How does a small antibody grip a surface where exposed backbone, small nonpolar side chains and charged groups lie side by side? Every polar group it covers gives up water and needs a new partner. Our target, an alpha/beta fold hydrolase from Actinomycetes, poses this problem to a nanobody.

Target sequence, possibly one domain of the protein: MPKIGRFKNEASKQAYESIYRELEGTWPVPSTQLDVPTSFGTTHVRRSGTGTETPIVLLHAVGANCLQWHIVIEDLCRDRVVYALDTIGTAGRSVQTAPLTGESDFATWVGEVLNELGVDRVHLVGYSHGAWHAVLVSCA

Starting nanobody: QVQLVESGGGLVQAGGSLRLSCAASGSKIIDYIMGWYRQAPGKQRELVAAIGRGGFINYADSVKGRFTLSRDNAKNTVYLQMNSLKPEDTAVYYCNVKGDVDYWGQGTQVTVSS

In silico complex, binder last:
């Protein structure tokens, strides 16, 4: 059976949330949080910046959450909006409600988030095949 | 500017039902992520249910199966049907629209007596 990521119990969930709030306090710029509905569940997105250059969408490394970007976000969002995602199915504030298996489902999930964000073009930054990638994506 | 008018809150016995409405003006709601959040005294505001531009609907685990979110694009209104209400559902419920900036309603009180 495909798996849906979930916390072991309520105590573990509360402990993780406490750590998440501490990390949230290190975010060096104003930000807003979005709960983005998808067919795989709710994706938590942290939006920073107000500039008009092509937005950036950040996919965190395995085992992390969207707050890993705290050390670079100020530089990235000087001239553009930056969206940092909690990858669905991992620890964080995203809530998985359907299995996500393989690259096809992952691509579908990313596409659904981009559509919900309403952006025409983005720089999508993520980790894949042992390397970090930055890809310009047109959403039309 | 998006303006949101919430209605439908009130006092209800446990096990009862309420239907919340959030009428939007200033923009068409189909272009936005919309949802309901709630905040009980001394607690953080939490997501209850949200509907995306693509029509996907997601619910908090605590309300799944009891609450139903729907959208009427012709009336520019979202609804939250709340069934099988429990005392822990007592909170101020806020309608929210995610646009270039977040828009929030003033909130409507829901009180569930045991």
């Amino acid at each position: 059976m495909p798996k849906i990521g979930r916390f072991k119990n309520e105590a573990s969930k509360q402990a993780y949330e406490s750590i998440y709030r501490e990390l949230e306090g290190t975010w060096p710029v104003p930000s807003t949080q979005l709960d983005v509905p998808t067919s795989f569940g709710t994706t938590h997105v942290r939006r920073s910046g107000t500039g008009t250059e092509t937005p950036i969408v950040l996919l965190h490394a395995v085992g992390a959450n969207c707050l890993q970007w705290h050390i670079v976000i100020e530089d990235l969002c000087r001239d553009r909006v930056v969206y940092a995602l909690d990858t669905i199915g991992t620890a964080g504030r995203s809530v998985q409600t359907a299995p996500l298996t393989g690259e096809s489902d992952f691509a579908t999930w990313v596409g659904e988030v981009l559509n919900e964000l309403g952006v025409d073009r983005v720089h999508l930054v993520g980790y894949s095949h042992g390397a970090w990638h930055a890809v310009l994506v047109s959403c039309a | 500017q998006v303006q949101l008018v919430e209605s439908g809150g009130g006092l209800v016995q446990a096990g009862g039902s309420l239907r919340l409405s959030c009428a939007a003006s200033g923009s068409k709601i189909i272009d936005y992520i919309m949802g309901w959040y709630r905040q009980a005294p001394g607690k953080q505001r939490e997501l209850v249910a949200a509907i995306g531009r693509g029509g996907f609907i997601n619910y908090a685990d605590s309300v799944k199966g009891r609450f139903t979110l729907s959208r009427d694009n012709a009336k520019n209104t979202v609804y939250l049907q709340m069934n099988s209400l429990k005392p822990e559902d007592t909170a101020v419920y806020y309608c929210n629209v995610k646009g270039d900036v977040d828009y929030w309603g003033q909130g409507t009180q829901v009180t569930v007596s045991s």

All structures and outcomes here are computed, and none has been checked by experiment. Numbering runs sequentially along each chain, not by an antibody scheme, and residues belong to the binder unless marked as the target's.

At the start, I33 in CDR1 rests against target V36 and P37, while framework Y37 and L47 meet target D35 on the same strand. CDR2 reaches from target T42 to the helix bearing target E116. CDR3 contacts target Q33, L34 and R47.

What happens if we begin with I33W and R53S?

Prediction: This design scores far below the start, which we keep. Previously I33 lay on target V36 and P37, and R53 in CDR2 met target E116 through packing and a backbone hydrogen bond. Now no reliable pose emerges. Tryptophan may crowd the strand, or serine may sacrifice useful packing and charge.

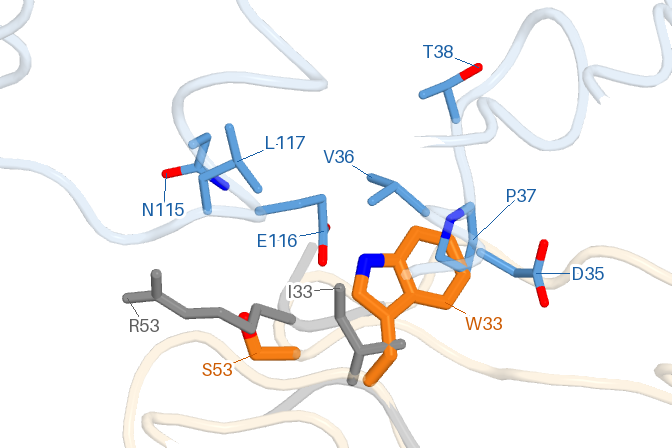
I33W and R53S overlaid on the earlier pose near target V36, P37 and E116, with old side chains gray, new ones orange and target residues blue. Only one of the repeated predictions is pictured each time, with dashes for its possible hydrogen bonds; the discussion ignores those that don't recur across predictions.

How about I51V, G54N and F56H in CDR2, with K98R in CDR3?

Prediction: The combination is expected to reduce affinity greatly, so the start stands. There, I51 grazes target P37, G54 bonds through its backbone to target E116, F56 covers target P37 to S39 and E112, and K98 holds target Q33 and L34. The variant cannot be placed with confidence, and we cannot single out a cause.

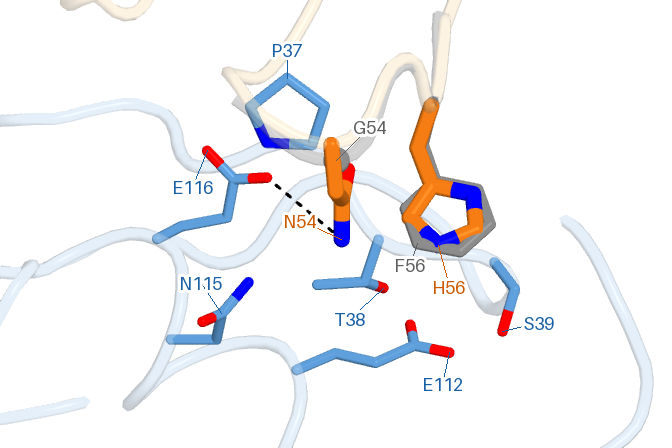
F56H and G54N beside target P37, T38, S39 and E116.

What does G54S do alone?

Prediction: It outperforms the start in silico and is carried forward. The backbone hydrogen bond to target E116 remains, and serine adds hydrogen bonds to target N115 and E116. A small hydroxyl seems well suited to this polar patch of helix.

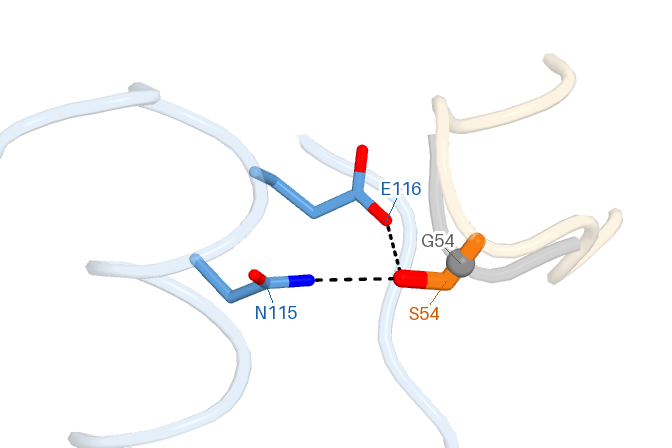
G54S beside target N115 and E116.

Suppose we add M34V and F56I?

Prediction: This is expected to be a stronger binder, and becomes the best design so far. Position 34 in CDR1 has no lasting target contact either way. I56 keeps target P37 and T38 but releases target S39 and E112, while S54 loses its bond to target N115. Those losses do not explain the gain, and either replacement could be responsible.

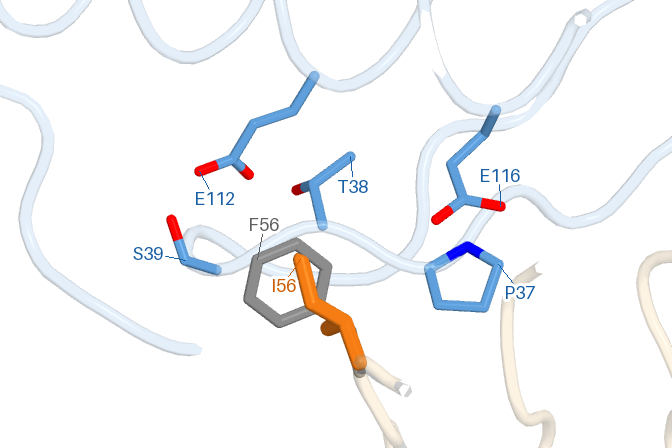
F56I near target P37, T38, S39 and E112.

What follows from I56W and N58H in CDR2?

Prediction: The design underperforms badly in silico and is dropped. N58 had hydrogen-bonded to the backbone of target T38 and T42 and to the latter's side chain, whereas histidine only leans on target T42 and V95. W56 extends to target S39, S54 regains target N115, and D102 forms a salt bridge with target R47. Losing the asparagine's network probably outweighs these additions.

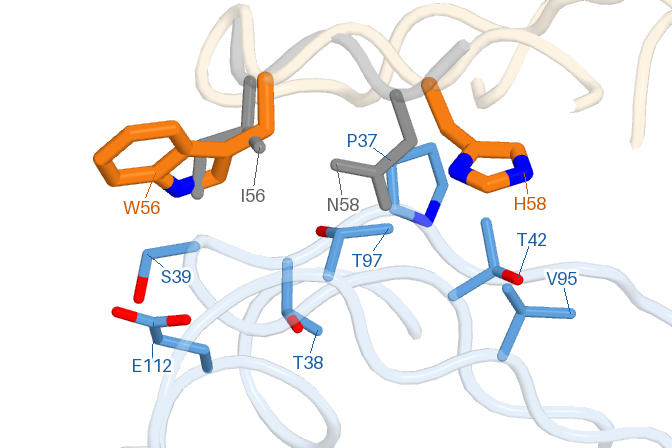
N58H and I56W among target P37, T38, S39, T42 and V95.

And I33D together with N58T?

Prediction: We get a much weaker predicted binder, and keep neither replacement. With no dependable pose, we can reason only from the old contacts. Aspartate would put charge against nonpolar target V36 and P37, and threonine may be too short to reproduce asparagine's bonds to target T38 and T42.

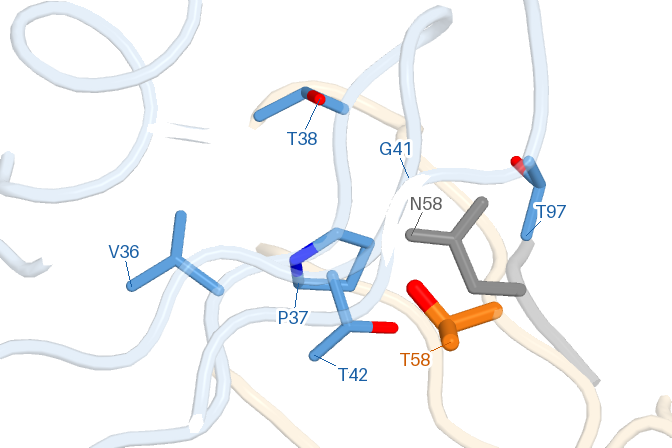
N58T overlaid on the earlier pose near target T38, G41 and T42.

Where does K28S in CDR1 leave us?

Prediction: It scores about level with the best design so far and is not adopted. Neither lysine nor serine stays in contact with the target, which fits the result.

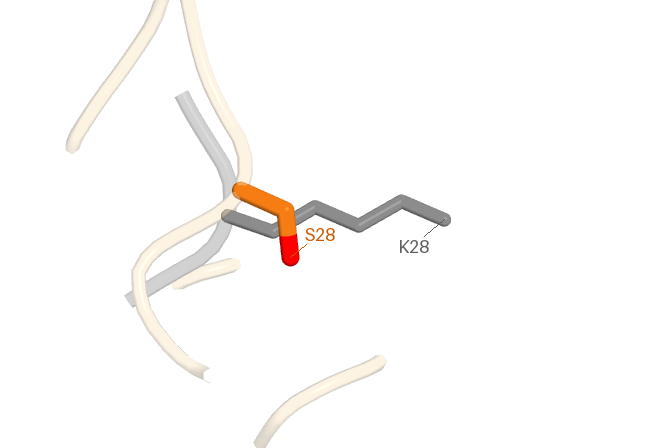
K28S, with no target residue near enough to draw.

What do you expect from S54R and V101T?

Prediction: The pair is expected to reduce affinity and is set aside. Arginine retains the backbone bond to target E116 and lies against target N115, but serine's side-chain bond to target E116 disappears. Position 101 in CDR3 only brushes target R47 in both designs, so the lost hydroxyl is the likelier, though unproven, cause.

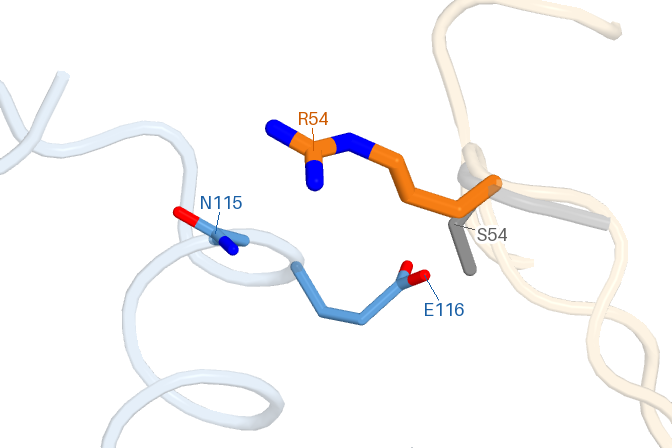
S54R beside target N115 and E116.

How do G52H and S54W fare in CDR2?

Prediction: They score far below the best design so far, which stays. G52 had lightly touched target P37 and E116, and S54 had bonded to the latter. No trustworthy pose remains, perhaps because two rings cannot fit so close to the strand and helix.

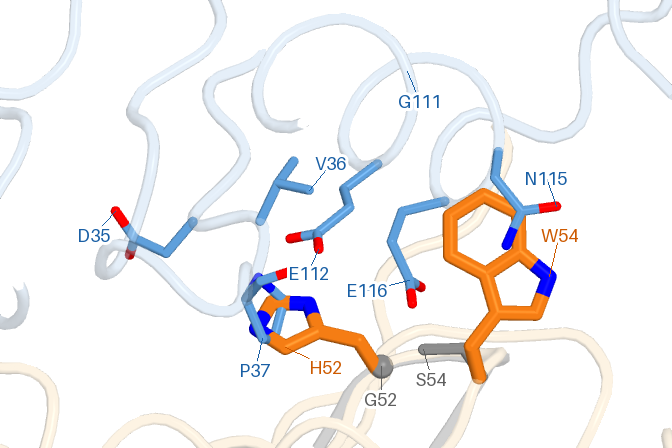
S54W and G52H overlaid on the earlier pose near target P37, N115 and E116.

What if we combine G52A, I56F, K98E and G99L?

Prediction: This is expected to be a far weaker binder, and we leave it behind. In CDR2, A52 presses on target P37 and E116, and F56 recovers target S39 and E112. Framework D61 also gains a salt bridge to target R6. In CDR3, however, E98 loses the bond to the backbone of target Q33, and L99 loses glycine's backbone bond to target R47. Either a loosened CDR3 or a crowded CDR2 could account for the fall.

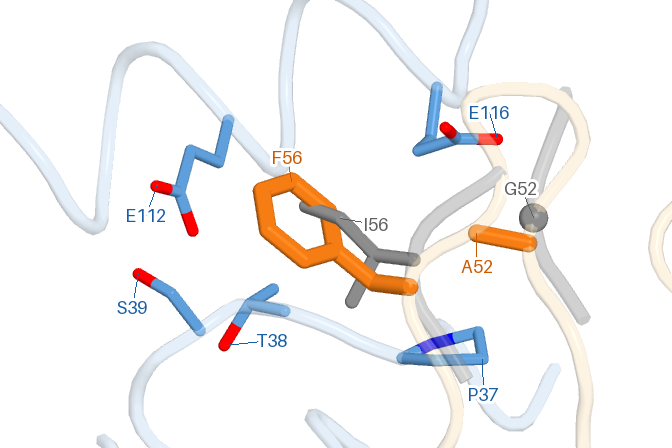
I56F and G52A near target P37, S39, E112 and E116.

What of I56V with K98S, G99E and D102S?

Prediction: Together they are expected to enhance affinity, and all four are carried forward. V56 still covers target P37 and T38. S98 keeps the bond to the backbone of target Q33 without lysine's packing on target L34. The backbone bond from position 99 moves from target R47 to target T32, and position 102 stays peripheral. Meanwhile I33 shifts from target P37 to target E116, and A50 settles against that proline. The interface seems to reseat itself, with no one replacement clearly responsible.

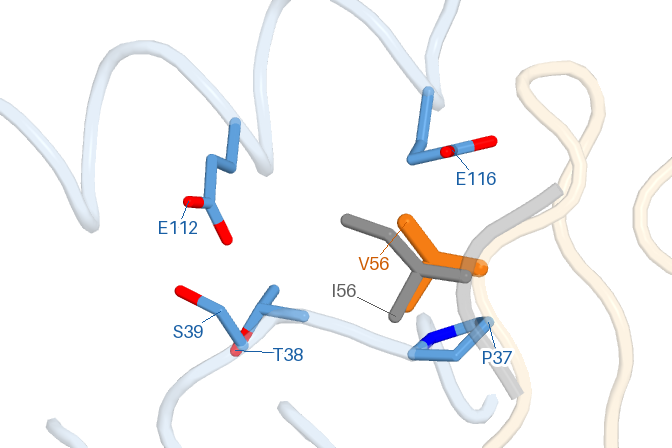
I56V beside target P37 and T38.

How does S102R in CDR3 compare?

Prediction: It underperforms the best design so far in silico, so serine stays. Serine skimmed target T32 and Q33, while arginine finds no stable partner. I33 gains packing on target P37 and V101 on target Q33, but E99 loses its backbone bond to target T32. A peripheral replacement may thus cost something by shifting its loop.

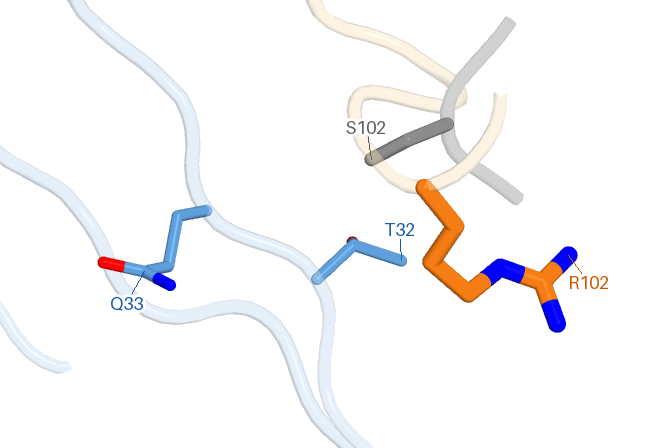
S102R near target T32 and Q33.

And D100A, in the same loop?

Prediction: Expected affinity is essentially unchanged, and we retain aspartate. Both side chains make only glancing contact with target T32 and R47, suggesting that the negative charge contributes little despite the nearby arginine.

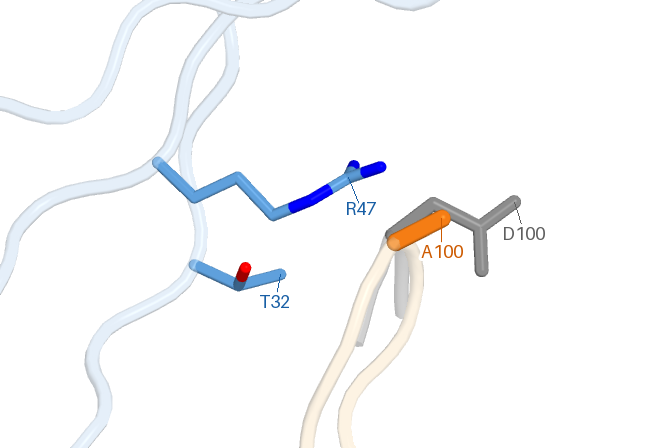
D100A near target T32 and R47.

What comes of pairing S54R with D100Q?

Prediction: This design scores far below the best design so far and is discarded. R54 again trades the side-chain bond to target E116 for packing on target N115. Q100 lies against target R47 and bonds through its backbone to target T32, but E99 loses its own bond there. I33 swings from target E116 back to target P37, which A50 releases. The missing hydroxyl and this rearrangement may both contribute.

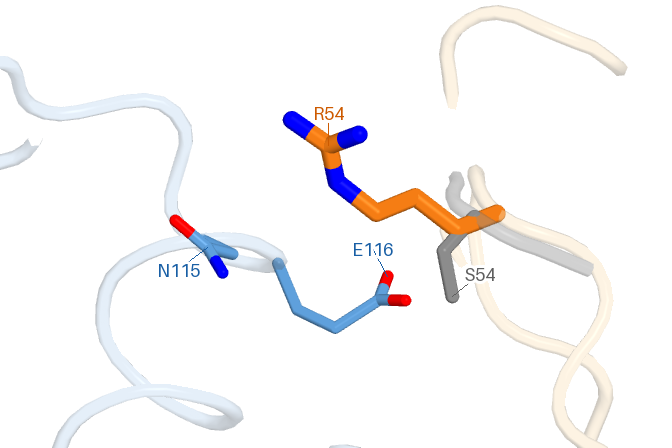
S54R with target N115 and E116.

What is the effect of S98G and S102N?

Prediction: The result is expected to be a weaker binder, so both serines stay. Glycine loses the bond to the backbone of target Q33, and N102 lacks even serine's faint contacts. I33 again exchanges target E116 for target P37. E99 gains a salt bridge to target R47, which apparently cannot make up for the losses.

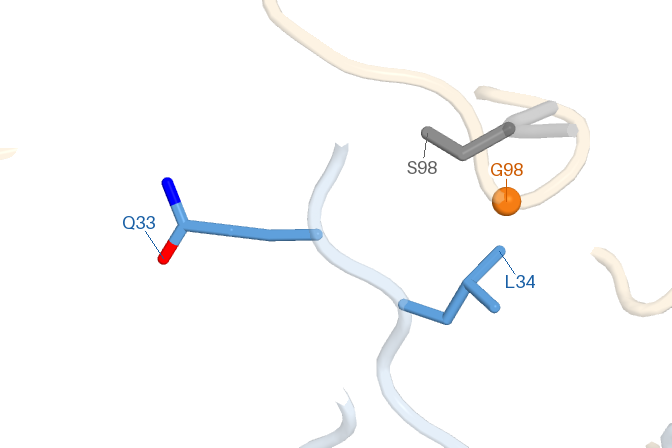
S98G beside target Q33 and L34.

The best design overall carries M34V, G54S, F56V, K98S, G99E and D102S. It scores far above the start, and its interface is predicted with confidence.

Final sequence: QVQLVESGGGLVQAGGSLRLSCAASGSKIIDYIVGWYRQAPGKQRELVAAIGRSGVINYADSVKGRFTLSRDNAKNTVYLQMNSLKPEDTAVYYCNVSEDVSYWGQGTQVTVSS

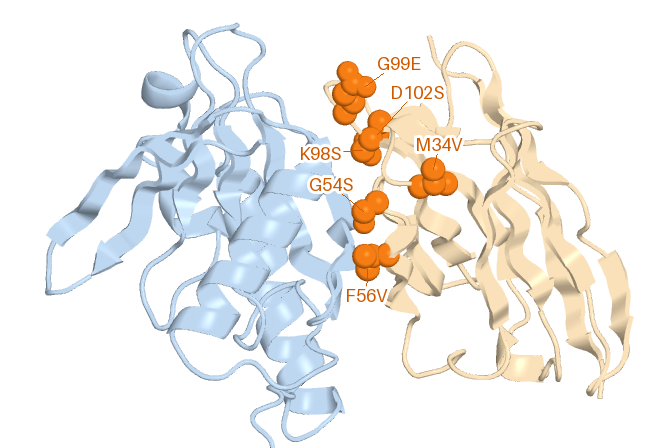
The final complex, with the target pale blue, the binder pale orange and side chains that differ from the start as orange spheres.

So what does this target want? The predictions favor compact polar side chains placed to make hydrogen bonds: serine at 54 for target E116, asparagine at 58 for target T38 and T42, and a donor such as serine at 98 for the backbone of target Q33. Of these, only the benefit of S54 is isolated by a single replacement. They also favor a CDR3 that keeps the backbone of 99 bonded to target T32.

Between these anchors, modest nonpolar residues, I33, A50 and V56, cover target V36 to T38. The framework takes part too, though untested by replacement: Y37 and L47 meet target D35, Q44 meets target R21, and D61 pairs with target R6.

The predictions disfavor arginine at 102, along with designs that enlarge G52, put bulk at 54, or replace I33 or N58, although those changes always come in company. Extra packing or a new salt bridge appears to be a poor trade for the hydrogen bonds that hold the strand and helix.